A nanobody against a Saprospiraceae sugar transporter

The surface covered by this nanobody is made mostly of loops, with a little strand alongside. It is rich in methionine and proline, and includes a phenylalanine, a few acidic side chains and stretches of accessible backbone. The target is a protein annotated as a sugar transporter from a Saprospiraceae bacterium, and the sequence shown may be only one domain of it.

Target sequence: MSKILIFCFASVLSFFSNAQNNAPLDPVKWFYVAQKTADGEYNLLITANIEKKWNIYSQYLPSNDGPVATTFSFEKDNIAELVGKTTEDGHKKEGFDEMFGMNVVKFTDKVVFTQKVKVKKGTKSIKGVVNYMCCDSEMCLPPKDVSFEILL

Starting nanobody: QVQLVESGGGLVQAGGSLRLSCAASGRTGSNFAMGWFRQAPGKEREFVAAIKWRSGDTYYADSVKGRFTISRDNAKNTVYLQMNSLKPEDTAVYYCAARDFTAPLERPGLYQYWGQGTQVTVSS

This is the structural model for those sequences.
């Protein structure tokens, strides 16, 4: 009868290197939830959880000359209206930043971005992208896009 | 996103010259700067030169002043490093780097975009 597959050996070689110490830096994790506020109306809550020593930047910086501000792009197909500005609630630090040599507004630990929306009838989700930059005291990572889909 | 592609490295005798090029693609903002860093084996990456894109202002490490010249060609989105009077101590991998915000120019951690590097070898 047929022999044992050598493929088990190849599987072992390929794949259980747990070099967690060598993982790419990814210090910000994003989470999403919608809260219904009225018929066809929602608050979209977009949360950044930020690793110790890292920060991201407010959408509303005093200058365009410094770090990259957080921005949101929502796909409009299912949105009747974006109501007001995206608000920010989190562990905020404001003031002069020696790394950039200017005043900045940044968040550590956790920040919740909230956007009120009115949606078109029958809408089941809202898609979008967040663009952000994170830095620690030594370096900044390149700006990153994170696509999201928020279930209503 | 900015992508950087270096060229122009090679082997040259001491006292010779090389010209490095770095082509940038992608969008840049009003605070864009490009620079060159180098790394010899077993050493930390060190600042060589930088140019602010809008003003054309240039900055040099003390070790290369008078020998190296950074310049730009806006039409080609390219920065150049003219390296004259090369010494064996200039042997390194040379990296092009870029960023789009205001910060001290000599800190490699503040550069967001990096090329893959080009080898420069100066023989005695």
């Amino acid at each position: 009868m047929s022999k044992i597959l050598i493929f088990c050996f190849a599987s072992v070689l390929s794949f259980f290197s747990n070099a967690q110490n060598n993982a790419p830096l990814d210090p910000v994790k994003w989470f999403y939830v919608a809260q219904k506020t009225a018929d066809g109306e929602y608050n979209l809550l977009i949360t950044a959880n930020i690793e110790k020593k890292w920060n991201i930047y407010s959408q509303y910086l005093p200058s365009n000359d410094g770090p990259v501000a957080t921005t949101f792009s929502f796909e409009k197909d299912n949105i009747a209206e974006l109501v007001g500005k995206t608000t920010e609630d989190g562990h905020k630090k404001e003031g002069f930043d020696e790394m950039f040599g200017m005043n900045v507004v940044k968040f550590t630990d956790k920040v919740v971005f909230t956007q009120k929306v009115k949606v078109k009838k029958g809408t089941k989700s809202i898609k979008g992208v967040v663009n952000y930059m994170c830095c620690d005291s030594e370096m900044c990572l390149p700006p990153k896009d994170v696509s999201f889909e928020i279930l209503l | 996103q900015v992508q950087l592609v270096e060229s122009g490295g090679g082997l040259v005798q001491a006292g010779g010259s090389l010209r490095l090029s770095c082509a940038a693609s992608g969008r840049t903002g009003s605070n864009f700067a490009m620079g060159w860093f180098r790394q010899a084996p077993g050493k930390e990456r060190e600042f060589v030169a930088a140019i602010k894109w809008r003003s054309g202002d240039t900055y040099y490490a003390d070790s290369v002043k008078g020998r190296f010249t950074i310049s730009r060609d806006n039409a080609k989105n390219t920065v150049y490093l003219q390296m004259n009077s090369l010494k064996p101590e200039d042997t390194a991998v040379y990296y092009c780097a870029a960023r789009d915000f205001t910060a001290p120019l000599e800190r490699p951690g503040l550069y967001q975009y990096w090329g893959q590097g080009t080898q420069v070898t100066v023989s005695s």

Residues are numbered sequentially along each chain, not by an antibody scheme. All structures and effects described here come from computation and interface scoring, not from experiment.

The starting nanobody binds in the model mainly through CDR3. Its Phe101 lies against the target's Gly66, Phe100 and Met133, while its Thr102 and Gly109 make backbone hydrogen bonds to the target's Asp65 and Cys140, respectively. Each variant is built on the baseline, the best design so far, and replaces it only by outranking it.

The first variant is Thr102Phe + Pro104Phe + Tyr113Leu. In the baseline, Thr102 hydrogen-bonds to the backbone of the target's Asp65, while Pro104 and Tyr113 only graze the target's Met99 and Pro143, respectively. The variant ranks worse, and the model cannot place it reliably. Two new rings may crowd the loop, but the three swaps cannot be judged separately.

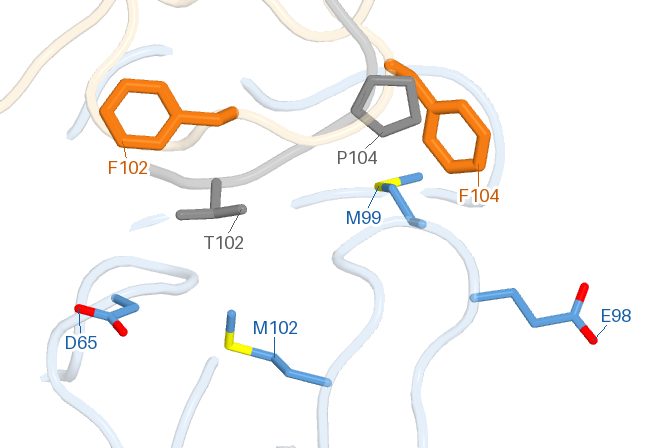
Thr102Phe and Pro104Phe near the target's Asp65, Met99 and Met102, with the designs superimposed, old side chains in gray, new ones in orange and target residues in blue. In every panel, a dashed line is a polar contact in that particular model; the discussion ignores those that don't recur across predictions.

Gln112Tyr alters a CDR3 residue that rests on the target's Pro142 and Pro143. The swap is predicted to boost binding and enters the baseline. Tyrosine keeps the proline contacts and extends to the target's Cys140 and Leu141. Aromatic rings stack well against prolines, so the gain probably comes in part from fuller coverage of this nonpolar stretch.

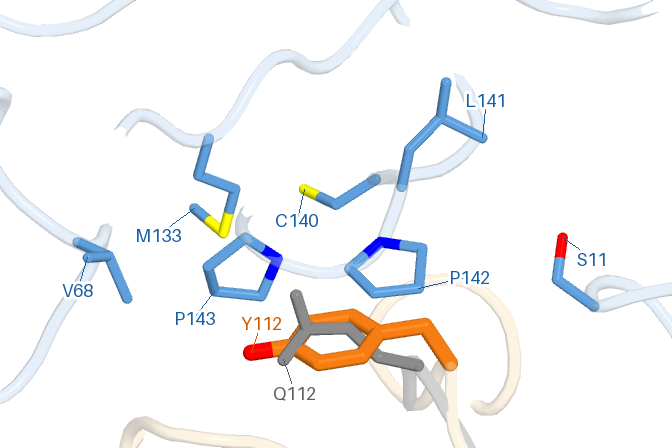
Gln112Tyr beside the target's Cys140, Leu141, Pro142 and Pro143, with the designs superimposed.

Ala33Pro + Trp53Leu + Tyr112Phe spans all three CDRs. Ala33 and Trp53 have no lasting contact with the target, whereas Tyr112 covers its Cys140 to Pro143. This is a far poorer predicted binder, with no dependable docked structure. The lost hydroxyl could matter, as could altered support for CDR3 from the other loops.

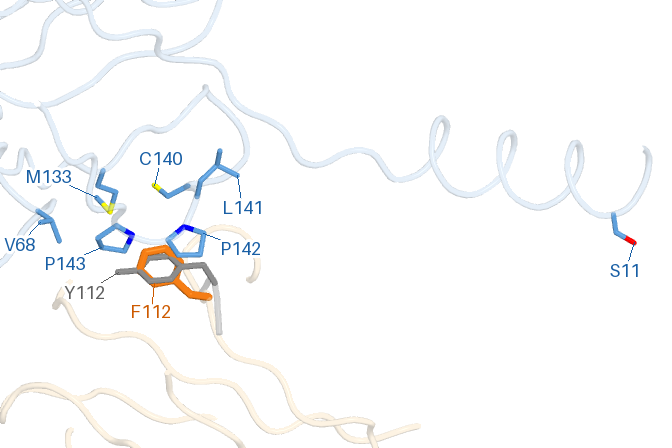
Tyr112Phe with the target's Met133 and Cys140 to Pro143.

Arg107Tyr replaces an arginine that leans on the target's Met99. The modelled interaction gets much weaker, and no clear binding mode emerges. Arginine can lay its flexible stem along a methionine while its charged tip stays near acidic groups such as the target's Glu98. A rigid, neutral ring may be unable to do both.

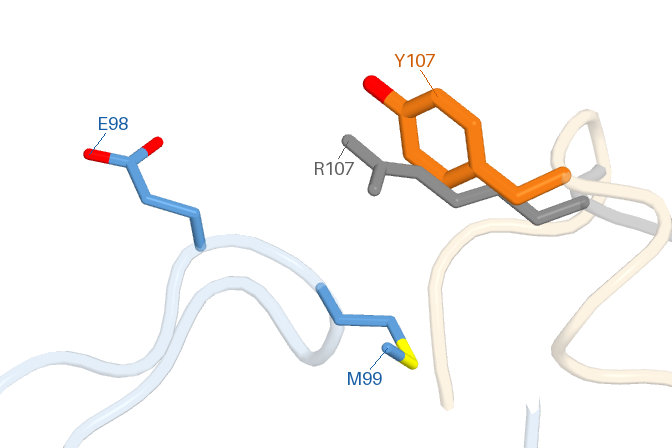
Arg107Tyr near the target's Glu98 and Met99.

In Tyr112His, the ring lying over the target's Cys140 to Pro143 becomes an imidazole. The variant is far inferior by the score, and its position on the target is uncertain. Histidine is smaller and has a more polar ring, which may make it a poor substitute on this surface.

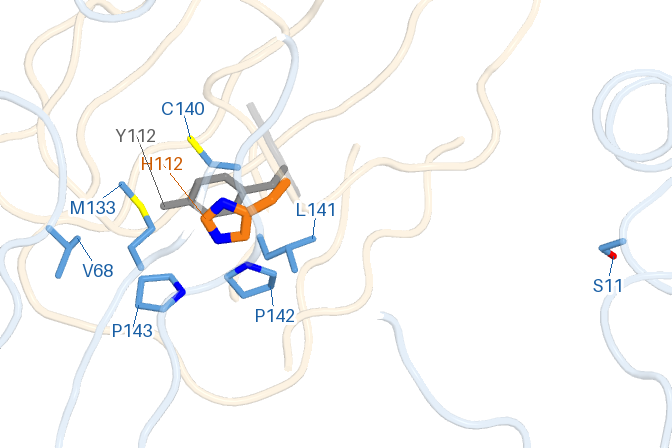
Tyr112His with the target's Met133 and Cys140 to Pro143.

Pro104Gly removes a proline that, in the current baseline, sits against the target's Phe100. The variant ranks better and becomes the baseline. Glycine only brushes the target's Met99 and Phe100, so added contact at this position is not the explanation. More likely, a freer backbone or less bulk lets CDR3 settle more comfortably.

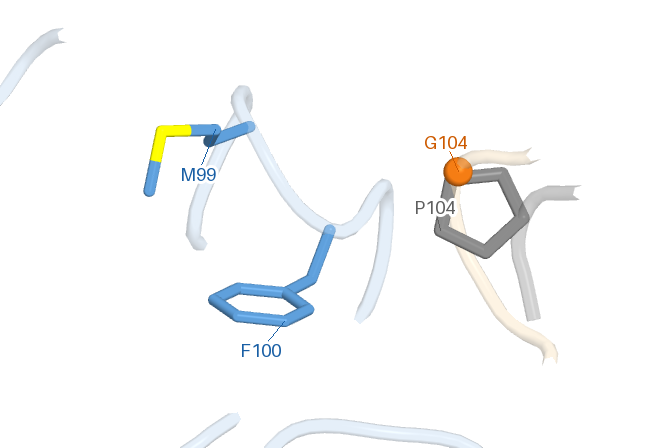
Pro104Gly beside the target's Met99 and Phe100.

Arg54Ser + Arg99Gln + Leu110Ala changes two arginines that make no persistent target contact and a leucine that touches the target's Met99 and Phe100. The result is a better predicted binder, and all three swaps are carried forward. Ser54 and Gln99 still make no lasting contact, Ala110 retains the target's Met99, and the nanobody's Phe101 now reaches the target's Pro67. A smaller residue at 110 may let the loop sit closer, although this variant alone cannot apportion the credit.

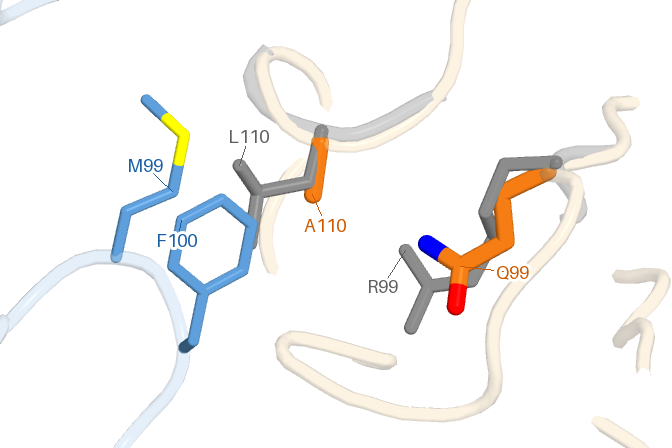
Leu110Ala and Arg99Gln near the target's Met99 and Phe100, with the designs superimposed.

Thr102Gly + Ala103Asn + Gly109Pro involves three contact residues. Thr102 hydrogen-bonds to the backbone and side chain of the target's Asp65, Ala103 nestles against the target's Phe100 and Met102, and Gly109 pairs with the backbone of its Cys140. Predicted binding is greatly diminished, and the complex is not reliably modelled. Any of the swaps could be responsible: glycine lacks threonine's hydroxyl, asparagine brings polarity to a nonpolar spot, and proline restricts the backbone and removes its NH.

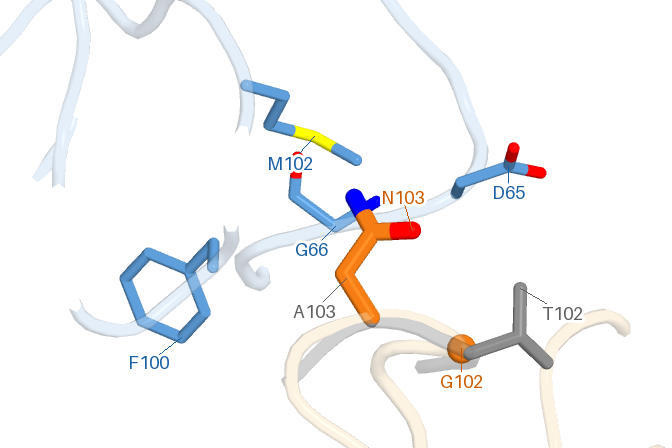
Ala103Asn and Thr102Gly near the target's Asp65, Phe100 and Met102, with the designs superimposed.

Tyr113Gly takes away a ring that now rests on the target's Pro142. The variant ranks much worse. Glycine makes no stable contact, and the losses spread: the nanobody's Phe101 leaves the target's Pro67, Ala103 leaves the target's Met102, and Thr102 loses a hydrogen bond to the backbone of the target's Asp65. This suggests that Tyr113 braces the whole loop as well as touching the target.

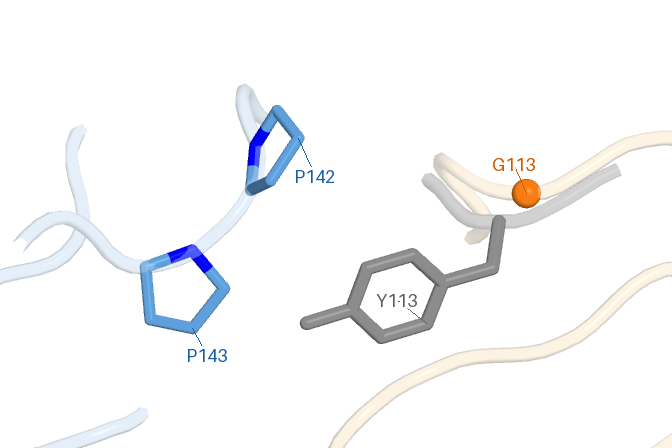
Tyr113Gly beside the target's Pro142 and Pro143.

Ala110Trp puts an indole where a methyl group meets the target's Met99. It is a far poorer predicted binder and finds no convincing orientation. There is probably too little room between the loop and the target for so large a side chain.

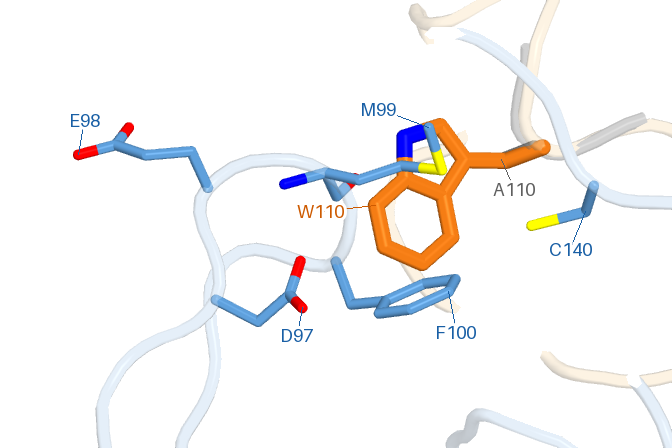
Ala110Trp near the target's Met99, Phe100 and Cys140, with the designs superimposed.

Gly109Trp adds a side chain to the residue whose backbone hydrogen-bonds to that of the target's Cys140. The modelled interaction becomes far weaker, with no trustworthy placement. Backbone pairing requires a close approach, which tryptophan could obstruct either directly or by reshaping the loop.

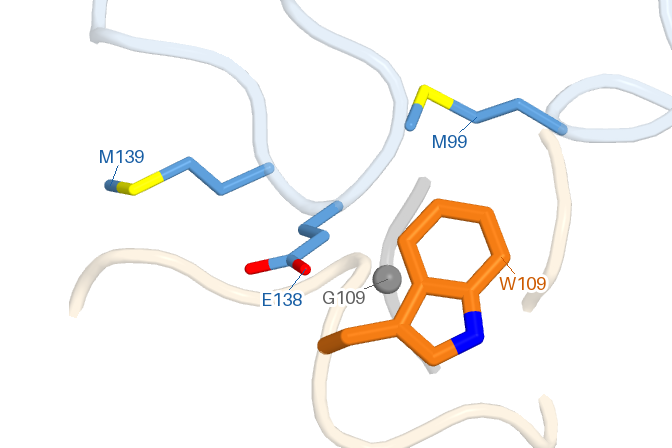
Gly109Trp near the target's Met99, Glu138 and Met139.

Phe101Lys replaces the ring that lies among the target's Gly66, Pro67, Val68, Phe100 and Met133. The variant is inferior by the score. Lysine hydrogen-bonds to the target's Asn64 and runs along Asp65 to Val68, but no longer touches the target's Phe100 or Met133. The nanobody's Ala110 gains contact with the target's Phe100, while its Asn31, Asp100 and Thr102 each lose an interaction. Exposed hydrogen bonds, which compete with water, apparently do not repay the loss of aromatic packing.

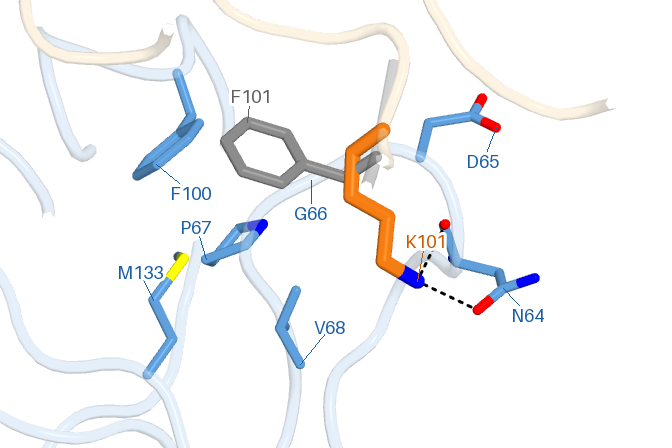
Phe101Lys with the target's Asn64 to Val68, Phe100 and Met133.

In Gly104Asp + Gly109Pro + Tyr113Phe, the old residues respectively skim the target's Met99 and Phe100, pair with the backbone of its Cys140, and rest on its Pro142. The combination ranks far worse and yields no credible complex. Proline at 109 is again a suspect, but aspartate near the target's Glu98 could also be unfavorable, and the effect of Phe113 cannot be separated.

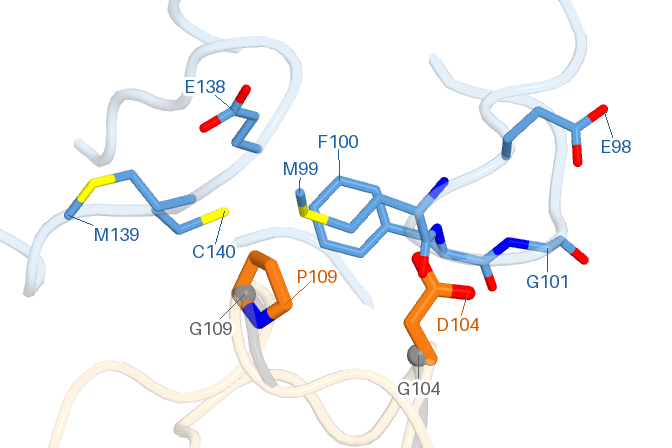
Gly109Pro and Gly104Asp near the target's Glu98 to Gly101 and Glu138 to Cys140, with the designs superimposed.

Gly104Phe introduces a ring where glycine makes only glancing contact with the target's Met99 and Phe100. The swap is predicted to diminish binding sharply, and the docking becomes uncertain. Since glycine also outranks proline here, the loop seems to need flexibility or clearance more than extra hydrophobic surface.

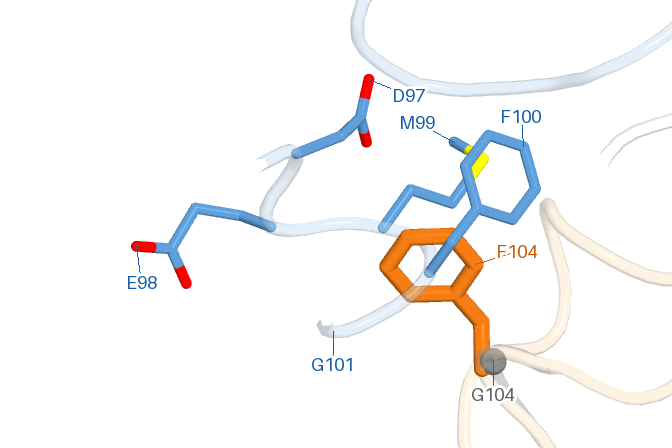
Gly104Phe near the target's Asp97 to Gly101, with the designs superimposed.

Tyr112Ser shortens a side chain that now covers the target's Met133, Leu141, Pro142 and Pro143. The modelled interaction gets weaker. Serine hydrogen-bonds to the backbone of the target's Cys140 and Leu141 but keeps packing only on Pro142, and the nanobody's Thr102 loses a bond to the backbone of the target's Asp65. The new polar contacts seem to compensate only partly for the missing ring.

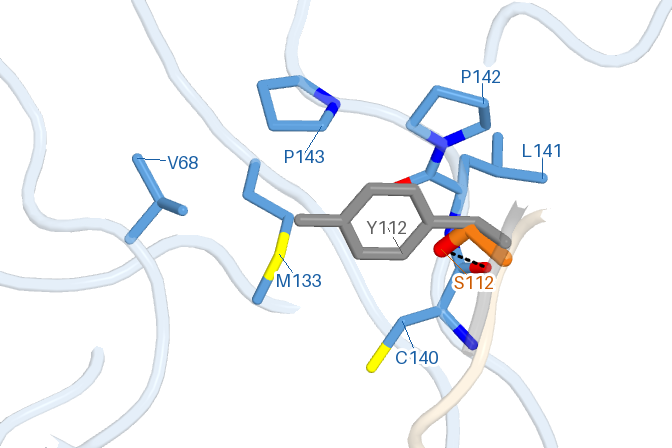
Tyr112Ser with the target's Met133 and Cys140 to Pro143.

Tyr112Phe, now on its own, removes just the hydroxyl from that same ring on the target's Met133 and Leu141 to Pro143. The variant is far inferior by the score. Phenylalanine keeps all of these contacts and adds the target's Cys140, while the nanobody's Ala103 slips off the target's Met102. The contacts do not explain so large a drop. The hydroxyl appears to matter, although it makes no steady hydrogen bond to the target.

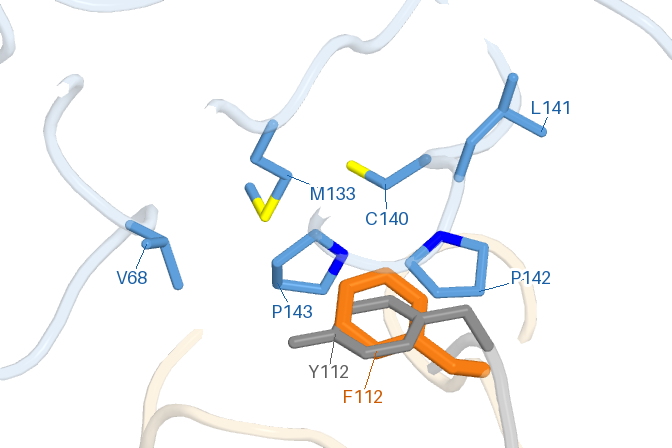
Tyr112Phe with the target's Val68, Met133 and Cys140 to Pro143.

Gly109Ser places a small polar side chain on the residue paired with the backbone of the target's Cys140. It ranks much worse, and the model settles on no reliable arrangement. With serine failing as well as tryptophan, the position probably has almost no spare room or needs a backbone shape that favors glycine.

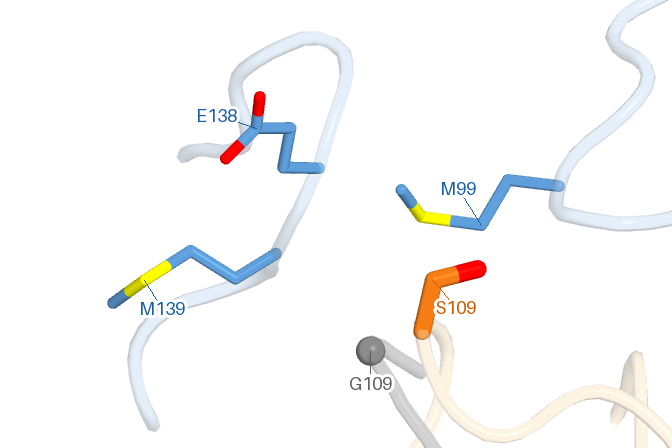
Gly109Ser near the target's Met99, Glu138 and Met139.

Ala110Leu restores the original residue where alanine touches the target's Met99, leaving Ser54 and Gln99 in place. This is a poorer predicted binder. Leucine regains the target's Phe100, but the nanobody's Phe101 loses the target's Pro67, Ala103 loses the target's Met102, and Thr102 loses a bond to the backbone of the target's Asp65. The reversal shows that alanine itself helps the ranking, probably by letting the rest of CDR3 seat more closely.

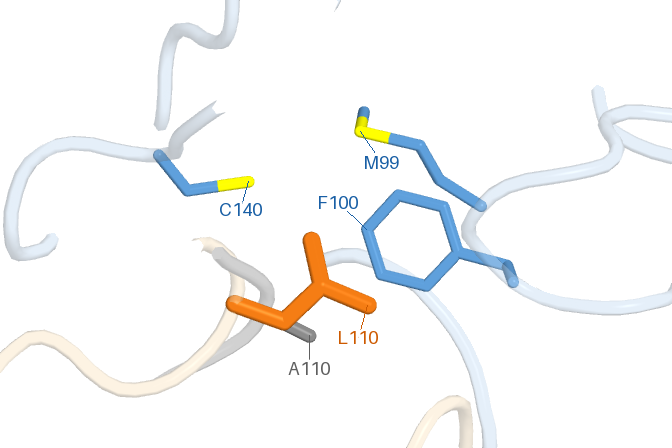
Ala110Leu beside the target's Met99, Phe100 and Cys140.

The best design overall carries Arg54Ser + Arg99Gln + Pro104Gly + Leu110Ala + Gln112Tyr. It ranks far better than the starting nanobody, and its interface is predicted with moderate confidence.

Final nanobody: QVQLVESGGGLVQAGGSLRLSCAASGRTGSNFAMGWFRQAPGKEREFVAAIKWSSGDTYYADSVKGRFTISRDNAKNTVYLQMNSLKPEDTAVYYCAAQDFTAGLERPGAYYYWGQGTQVTVSS

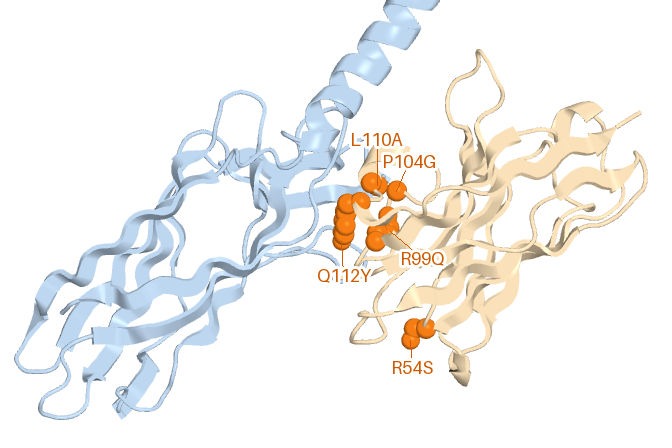
The whole final complex, with the target in pale blue, the nanobody in pale orange and the side chains that differ from the start as orange spheres.

Against this target, the predictions favor a closely seated CDR3 with aromatic side chains at a few sites. The binder's Phe101 fills the patch formed by the target's Gly66 to Val68, Phe100 and Met133. Position 112 does best as tyrosine, lying on the target's Met133 and Leu141 to Pro143, with Tyr113 beside it on Pro142. The polar anchors are the binder's Thr102 on the target's Asp65, Gly109 on the backbone of the target's Cys140, and Arg107, which bonds to the backbone of the target's Glu98 and leans on its Met99. The binder's Asn31, Asp100 and Ala103 add contacts whose individual value is untested.

Between these anchors the predictions favor small residues: glycine at binder positions 104 and 109, and alanine at 110. They disfavor bulk at those positions, even serine at 109, a ring in place of Arg107, and the loss of the rings at 101, 112 or 113. Where a new hydrogen bond comes at the cost of aromatic packing, or a larger side chain gains a local contact while the rest of the loop loosens, predicted binding falls.